Researcher: Which surface of the target does this minibinder cover?

Modeller: A mostly helical face of the target, supplied as bacterial DnaK. The binder lays two helices and a trailing loop across it. All structures and changes in binding here are computed, not measured.

Researcher: The target sequence is MPEASILATCHQRLQDELVQTHNAIAQAEASCGVVELDQSSVGRVSRIDAMQQQALGKATQARLIQRLRKLTAAINRLEANTYGECCDCGADIEAPRLNADPATPFCAECAAERER

The starting binder is SDEKKARGIERVAPIFARLAEKMVEKNPGVSPDEIRASWARTFELLIPDALANADNYGLFDNQ

Structure prediction before any mutation:
């Protein structure tokens, strides 16, 4: 279990990133939502370009939603006093991993297993 | 089960509510209802995926 001062710092970092992720999701929705299939100023080629921009917006949103889940789960672990424990095996997550990303849910071994 | 996932989602709802209220306080020139609705929409993005997919990064652990 990390020290209380470290936990408070991680809590603040996670909340700040959750706010940033929320803001980015709103921006990604705006990008996805500006795609119109009418052709008031440009022809059929513009419609294809608009569909490509919509697809990029959807991919960005999906990535942000995944980050949203990870951040929310990490904050929940802080508030439940289980932060720093690998969600798969229960072992302590390596300090360098938590320092690099405070939302990290798995130790190095379990993370590698999941990637196979 | 859907019941277990629903309880996990309820457990994290206060996180979003607290952040929404913090943003209301920080942005006195913006409608509180608009800020709260925006954060509610973000929270709702968790519901379909959490109910449909297993990878919740421990969201339902310690239930």

After Val12→Ala and Asp49→Ser in the binder, does it bind more or less avidly?

Modeller: More avidly, the predictions suggest, so both replacements stay. Ala12 only grazes the target's Thr72 and Asn76, where valine packed. Ser49 trades a salt bridge with the target's Arg69 for a hydrogen bond, and the binder's Asp55 gains a backbone hydrogen bond with that arginine. Neither replacement can take sole credit.

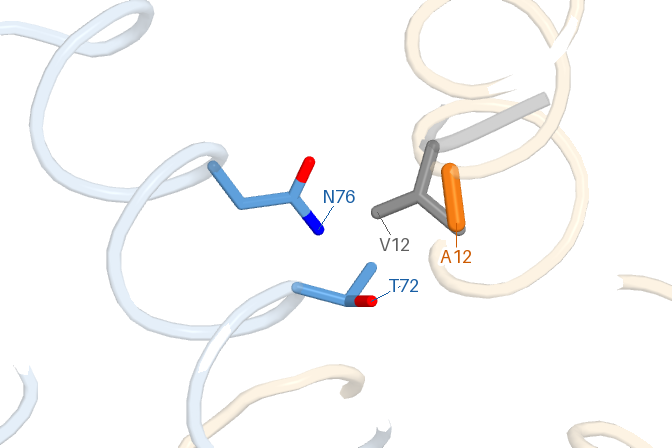
Val12→Ala beside the target's Thr72 and Asn76, with the old side chain gray, the new one orange and target residues blue. In every panel, a dashed line is a polar contact in that particular model; the text follows the consensus of the predictions, so the two can differ.

Researcher: What happens to affinity with Pro14→Glu, Met23→Gln, Ser31→Asp and Ala54→Pro added?

Modeller: Predicted affinity rises, making this the best design so far. Gln23 rests against the target's Val19, as methionine did, and the other three make no lasting contact. The binder's Arg11 and Ile15 pick up contacts with the target's Asn76, so the benefit may be indirect.

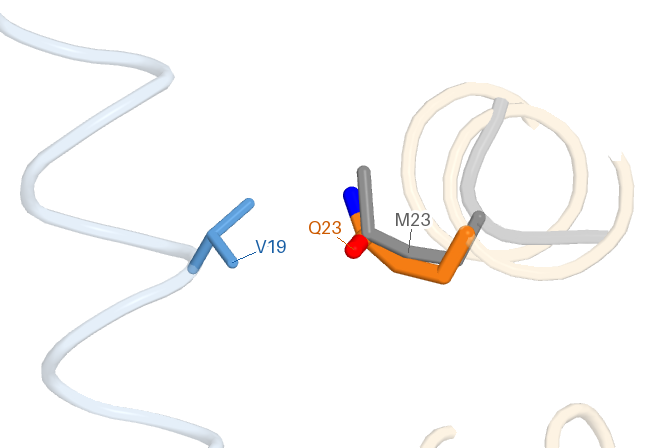
Met23→Gln beside the target's Val19.

Researcher: Could Arg11→Met, Ala12→Asn, Arg41→Lys and Leu59→Asn weaken the interaction?

Modeller: Yes, it is predicted to weaken greatly, and the mutant is dropped. Leu59 packed against the target's Thr72 and Ala73, whereas polar asparagine just brushes Ala73. Met11 loses arginine's hydrogen bond to the target's Asn76. Asn12 supplies another and Lys41 forms a salt bridge with the target's Glu29, apparently without compensating.

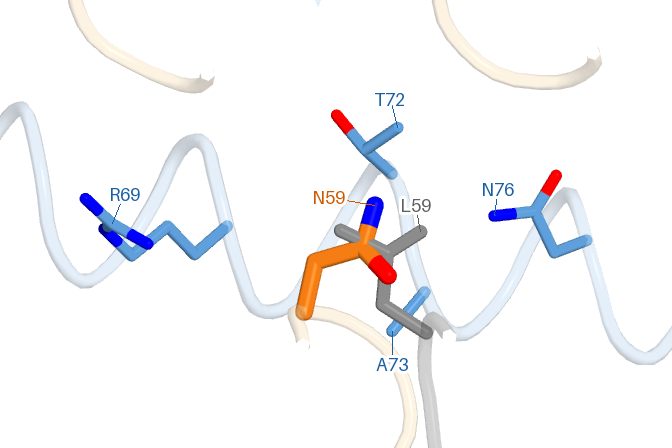
Leu59→Asn with the target's Arg69, Thr72, Ala73 and Asn76.

Researcher: After Arg18→Lys, Leu19→Glu, Asn56→His and Tyr57→Lys, is binding tighter or looser?

Modeller: Looser in the prediction, so none is kept. Tyr57 lay against the target's Arg69, Lys70, Pro105 and Phe106; lysine leaves that site, perhaps repelled by its positive charges. Lys18 loses the salt bridge to the target's Glu79, and Glu19 gives up leucine's packing on the target's Gln15 and Leu18.

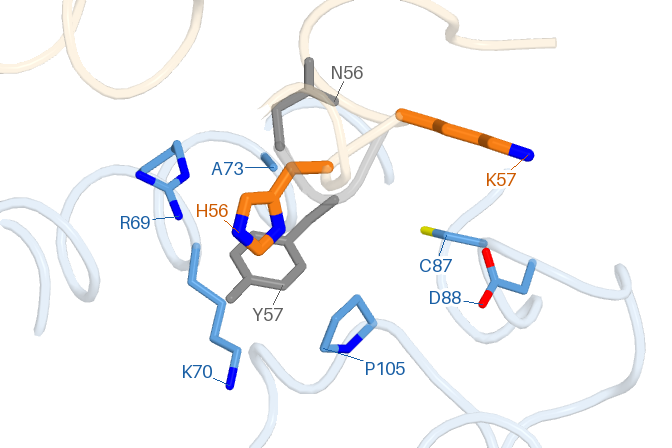
Tyr57→Lys and Asn56→His, with the old binder overlaid on the new pose, near the target's Arg69, Lys70, Cys87 and Pro105.

Researcher: How does affinity respond to Ala12→Gly, Leu45→Thr, Leu46→Ala and Asn56→Leu?

Modeller: Computed affinity falls, and these are discarded. Leu45 packed on the target's Ile65, and Leu46 on its Leu68, Arg69 and Thr72. The shorter side chains surrender that packing, probably burying less nonpolar surface, although Leu56 now leans on Arg69.

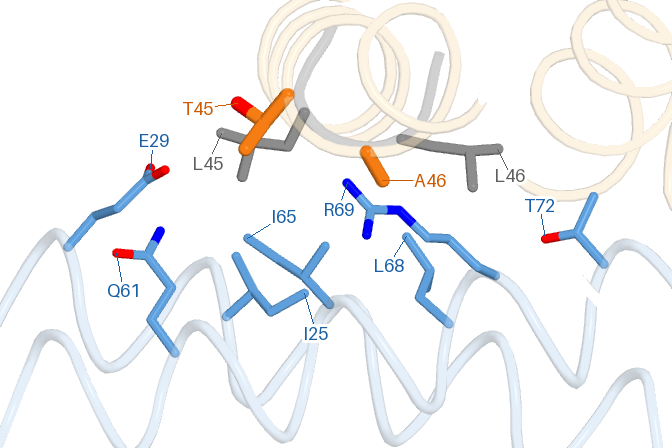
Leu46→Ala and Leu45→Thr facing the target's Ile65, Leu68, Arg69 and Thr72.

Researcher: Might Ala12→Gly, Gln23→Arg, Asp55→Arg and Gln63→Ser loosen the interaction?

Modeller: Yes, they are expected to, so they go. Asp55 formed a salt bridge with the target's Arg114, and arginine puts like charges together instead. Arg23 also largely loses touch with the target's Val19, and glycine may destabilize the first helix.

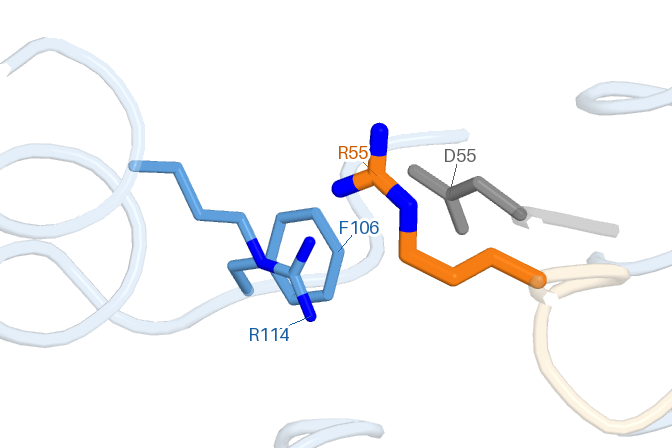
Asp55→Arg near the target's Phe106 and Arg114.

Researcher: With Ile15→Arg and Ser49→Asn, does the binder hold on more or less avidly?

Modeller: Less avidly, as modelled, and neither is retained. Arg15 keeps contact with the target's Ile75 and adds bonds to its Asn76 and Glu79, while Asn49 still hydrogen-bonds to its Arg69. The binder's Arg11 loses Asn76, but the contacts do not clearly explain the decline.

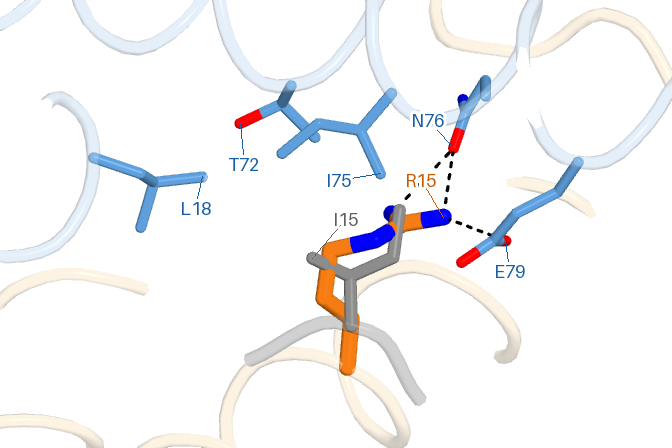
Ile15→Arg among the target's Leu18, Ile75, Asn76 and Glu79.

Researcher: What happens to affinity when Glu10→Ala, Lys22→Leu, Glu44→Met and Pro48→Ala are introduced?

Modeller: It is predicted to rise, and this becomes the best design so far. None of the new residues steadily touches the target, and Lys22 only skimmed its Gln15. Elsewhere, the binder's Arg18 gains a hydrogen bond to Gln15, and its Thr42 regains packing on the target's His22. Removing a helical proline may steady the binder, though that is an inference.

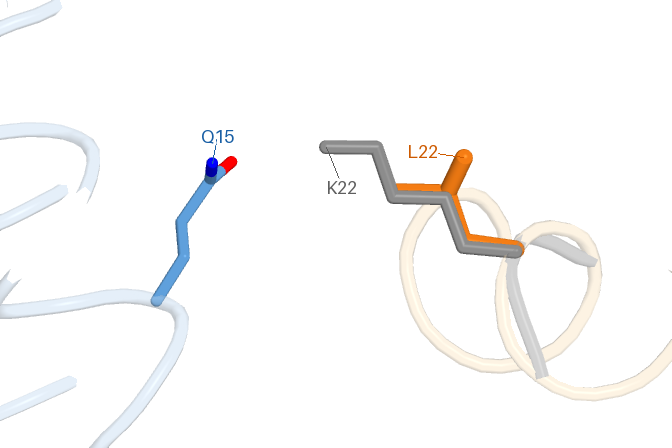
Lys22→Leu near the target's Gln15.

Researcher: Could Leu19→Phe, Leu46→Met, Asn56→Phe and Leu59→Trp weaken binding?

Modeller: Yes, weaker binding is predicted, so they are set aside. Met46 keeps leucine's partners and Phe19 adds the target's Val19. However, Phe56 cannot make asparagine's hydrogen bond to the target's Arg69, and Trp59 loses the target's Thr72. Extra bulk may fit poorly here.

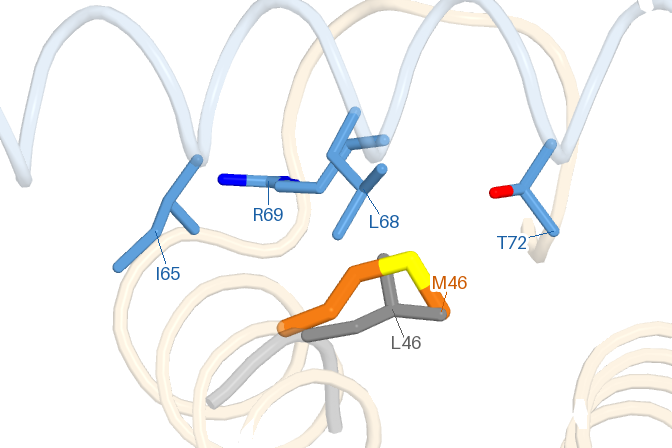
Leu46→Met against the target's Ile65, Leu68, Arg69 and Thr72.

Researcher: After Arg18→Leu and Tyr57→Glu, is the target bound more or less avidly?

Modeller: Less avidly, by prediction, and both are dropped. Leu18 cannot form arginine's bonds to the target's Gln15 and Glu79. Glu57 still reaches the target's Pro105 and Phe106 but loses its Gln66, Arg69 and Lys70, suggesting that opposite charge is no substitute for a ring.

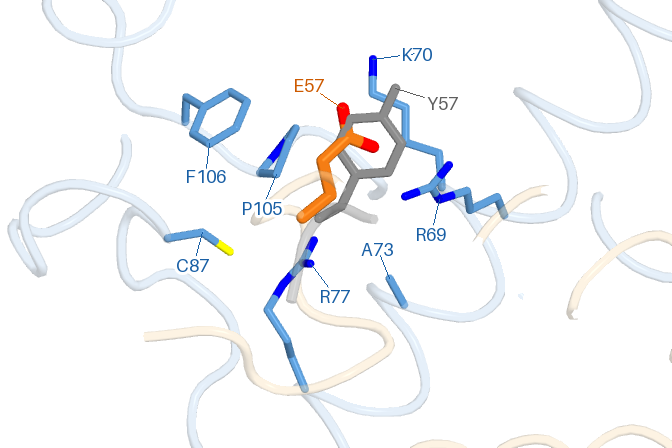
Tyr57→Glu with the target's Arg69, Lys70, Pro105 and Phe106.

Researcher: Where does affinity go with Phe16→Ile, Arg18→Gln, Leu45→Phe and Leu59→Tyr?

Modeller: Down in the predictions, so nothing carries forward. Phe45 extends its reach to the target's Ile25 and Glu29. But Ile16 loses the target's Leu18 and Leu68, Gln18 loses its Gln15 and Glu79, and Tyr59 moves from its Thr72 and Ala73 to Arg69. Those losses plausibly outweigh the gain.

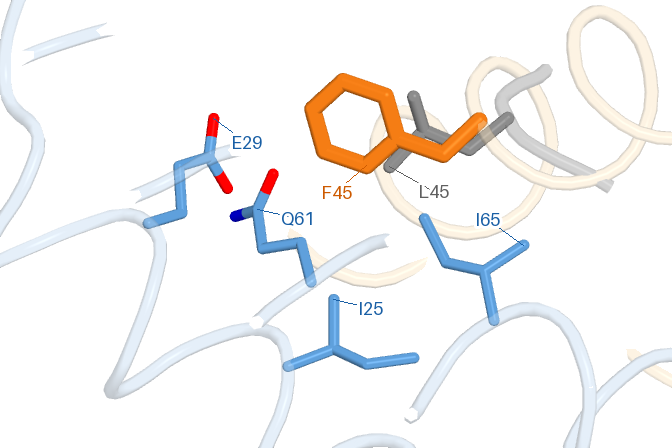
Leu45→Phe beside the target's Ile25, Glu29, Gln61 and Ile65.

Researcher: Would Leu19→Val, Leu46→Ile, Asn56→Gln and Gln63→Leu weaken the interaction?

Modeller: Yes, that is the prediction, and they are left out. Ile46 keeps the same neighbours and Leu63 gains the target's Asn76. Shorter Val19 no longer reaches the target's Leu18, nor does the binder's Phe16, which may loosen that hydrophobic patch.

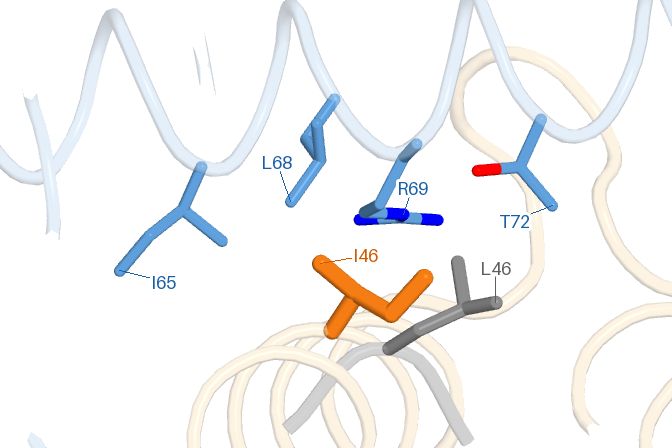
Leu46→Ile against the target's Ile65, Leu68, Arg69 and Thr72.

Researcher: After Arg41→Lys and Tyr57→Phe, is binding more or less avid?

Modeller: Apparently neither; predicted binding is about the same, and the best design so far stands. Lys41 preserves the salt bridge with the target's Glu29. Phe57 loses the hydrogen bond to the target's Gln66 but retains the packing, so the ring seems to matter more than the hydroxyl.

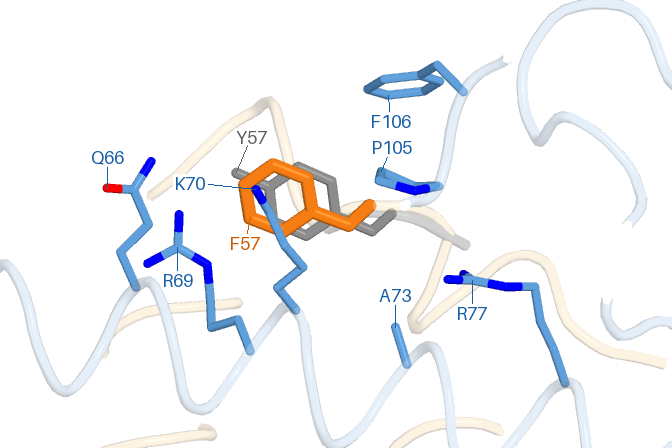
Tyr57→Phe among the target's Gln66, Arg69, Lys70, Pro105 and Phe106.

Researcher: What becomes of affinity with Arg11→Pro, Gln23→Leu, Arg41→Tyr and Leu59→Phe?

Modeller: Predicted affinity falls sharply, and the mutant is discarded. The binder shifts on the target, and Tyr41 forfeits the salt bridge to the target's Glu29. Phe59 keeps leucine's partners and Leu23 gains some. Proline may distort the first helix, but its effect is not isolated.

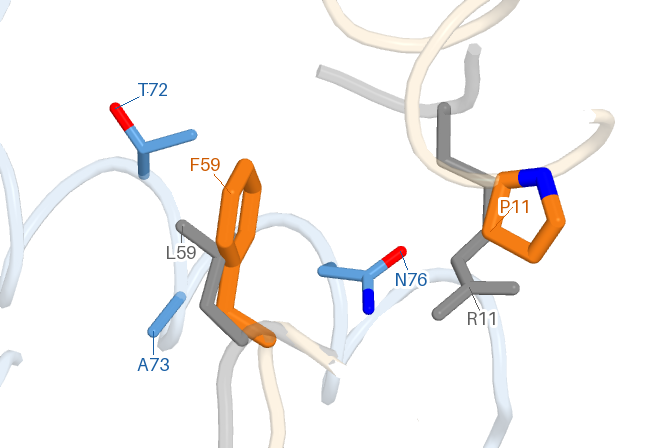
Leu59→Phe and Arg11→Pro near the target's Thr72, Ala73 and Asn76.

Researcher: Could Ser38→Phe and Leu45→Gln weaken the binder's hold?

Modeller: Yes, a weaker hold is expected, so neither stays. Phe38, like serine, hardly meets the target's His22. Gln45 still touches the target's Ile65, but sets a polar group beside a nonpolar one. The binder's Trp39 also loses its hydrogen bond to His22.

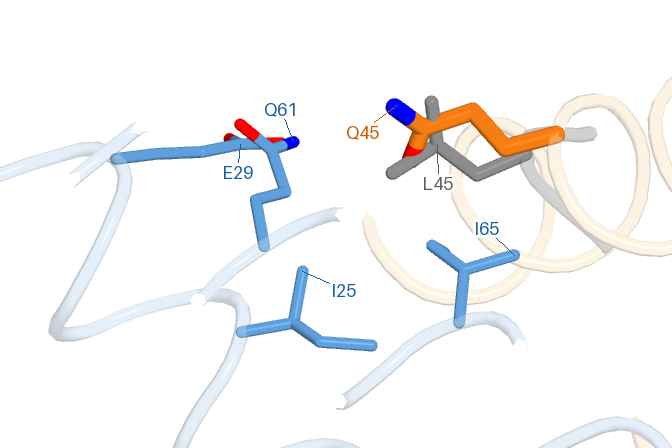
Leu45→Gln beside the target's Ile25, Glu29, Gln61 and Ile65.

Researcher: After Glu3→Ala, Ser49→Ala, Ala50→Met and Asn56→Asp, does it bind more or less avidly?

Modeller: Predicted binding looks unchanged, and these are not adopted. Ala49 packs against the target's Arg69 instead of hydrogen-bonding to it. Asp56 takes over the salt bridge to the target's Arg114 from the binder's Asp55, so the contacts seem mainly to be redistributed.

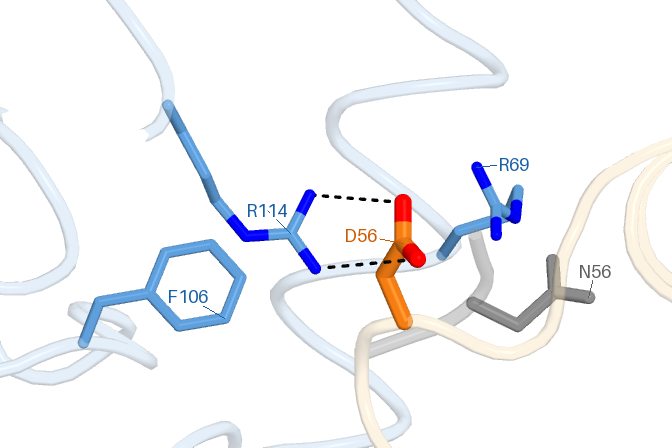
Asn56→Asp near the target's Arg69, Phe106 and Arg114.

Researcher: Which design comes out best overall?

Modeller: The one combining Glu10→Ala, Val12→Ala, Pro14→Glu, Lys22→Leu, Met23→Gln, Ser31→Asp, Glu44→Met, Pro48→Ala, Asp49→Ser and Ala54→Pro. It is predicted to be far better than the start, with a confidently modelled interface.

Its sequence is SDEKKARGIARAAEIFARLAELQVEKNPGVDPDEIRASWARTFMLLIASALANPDNYGLFDNQ

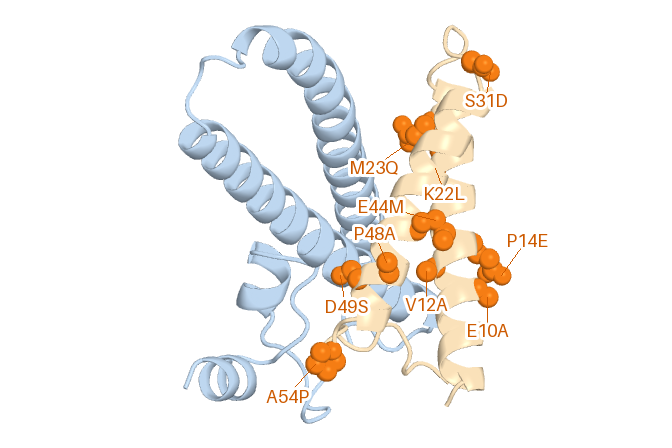
The whole final complex, with the target pale blue, the binder pale orange and side chains that differ from the start as orange spheres.

Researcher: What does this target want from a binder?

Modeller: The predictions favor a nonpolar core, with the binder's Ile15, Phe16, Leu19, Leu45, Leu46 and Leu59 covering the target's Leu18, Ile65, Leu68, Thr72, Ala73 and Ile75. The binder's Trp39 and Thr42 hydrogen-bond to the target's His22. Binder position 57 suits an aromatic ring against the target's Pro105 and Phe106, and position 49 a small side chain beside its Arg69.

Around that core, they favor complementary charges: binder Arg18 for the target's Glu79, arginine or lysine at 41 for its Glu29, and aspartate at 55 or 56 for its Arg114. They disfavor resizing the core leucines or making them polar, a charge at 57, a positive residue facing Arg114, and probably proline within the helices. Since replacements always came in groups, each of these preferences is an inference.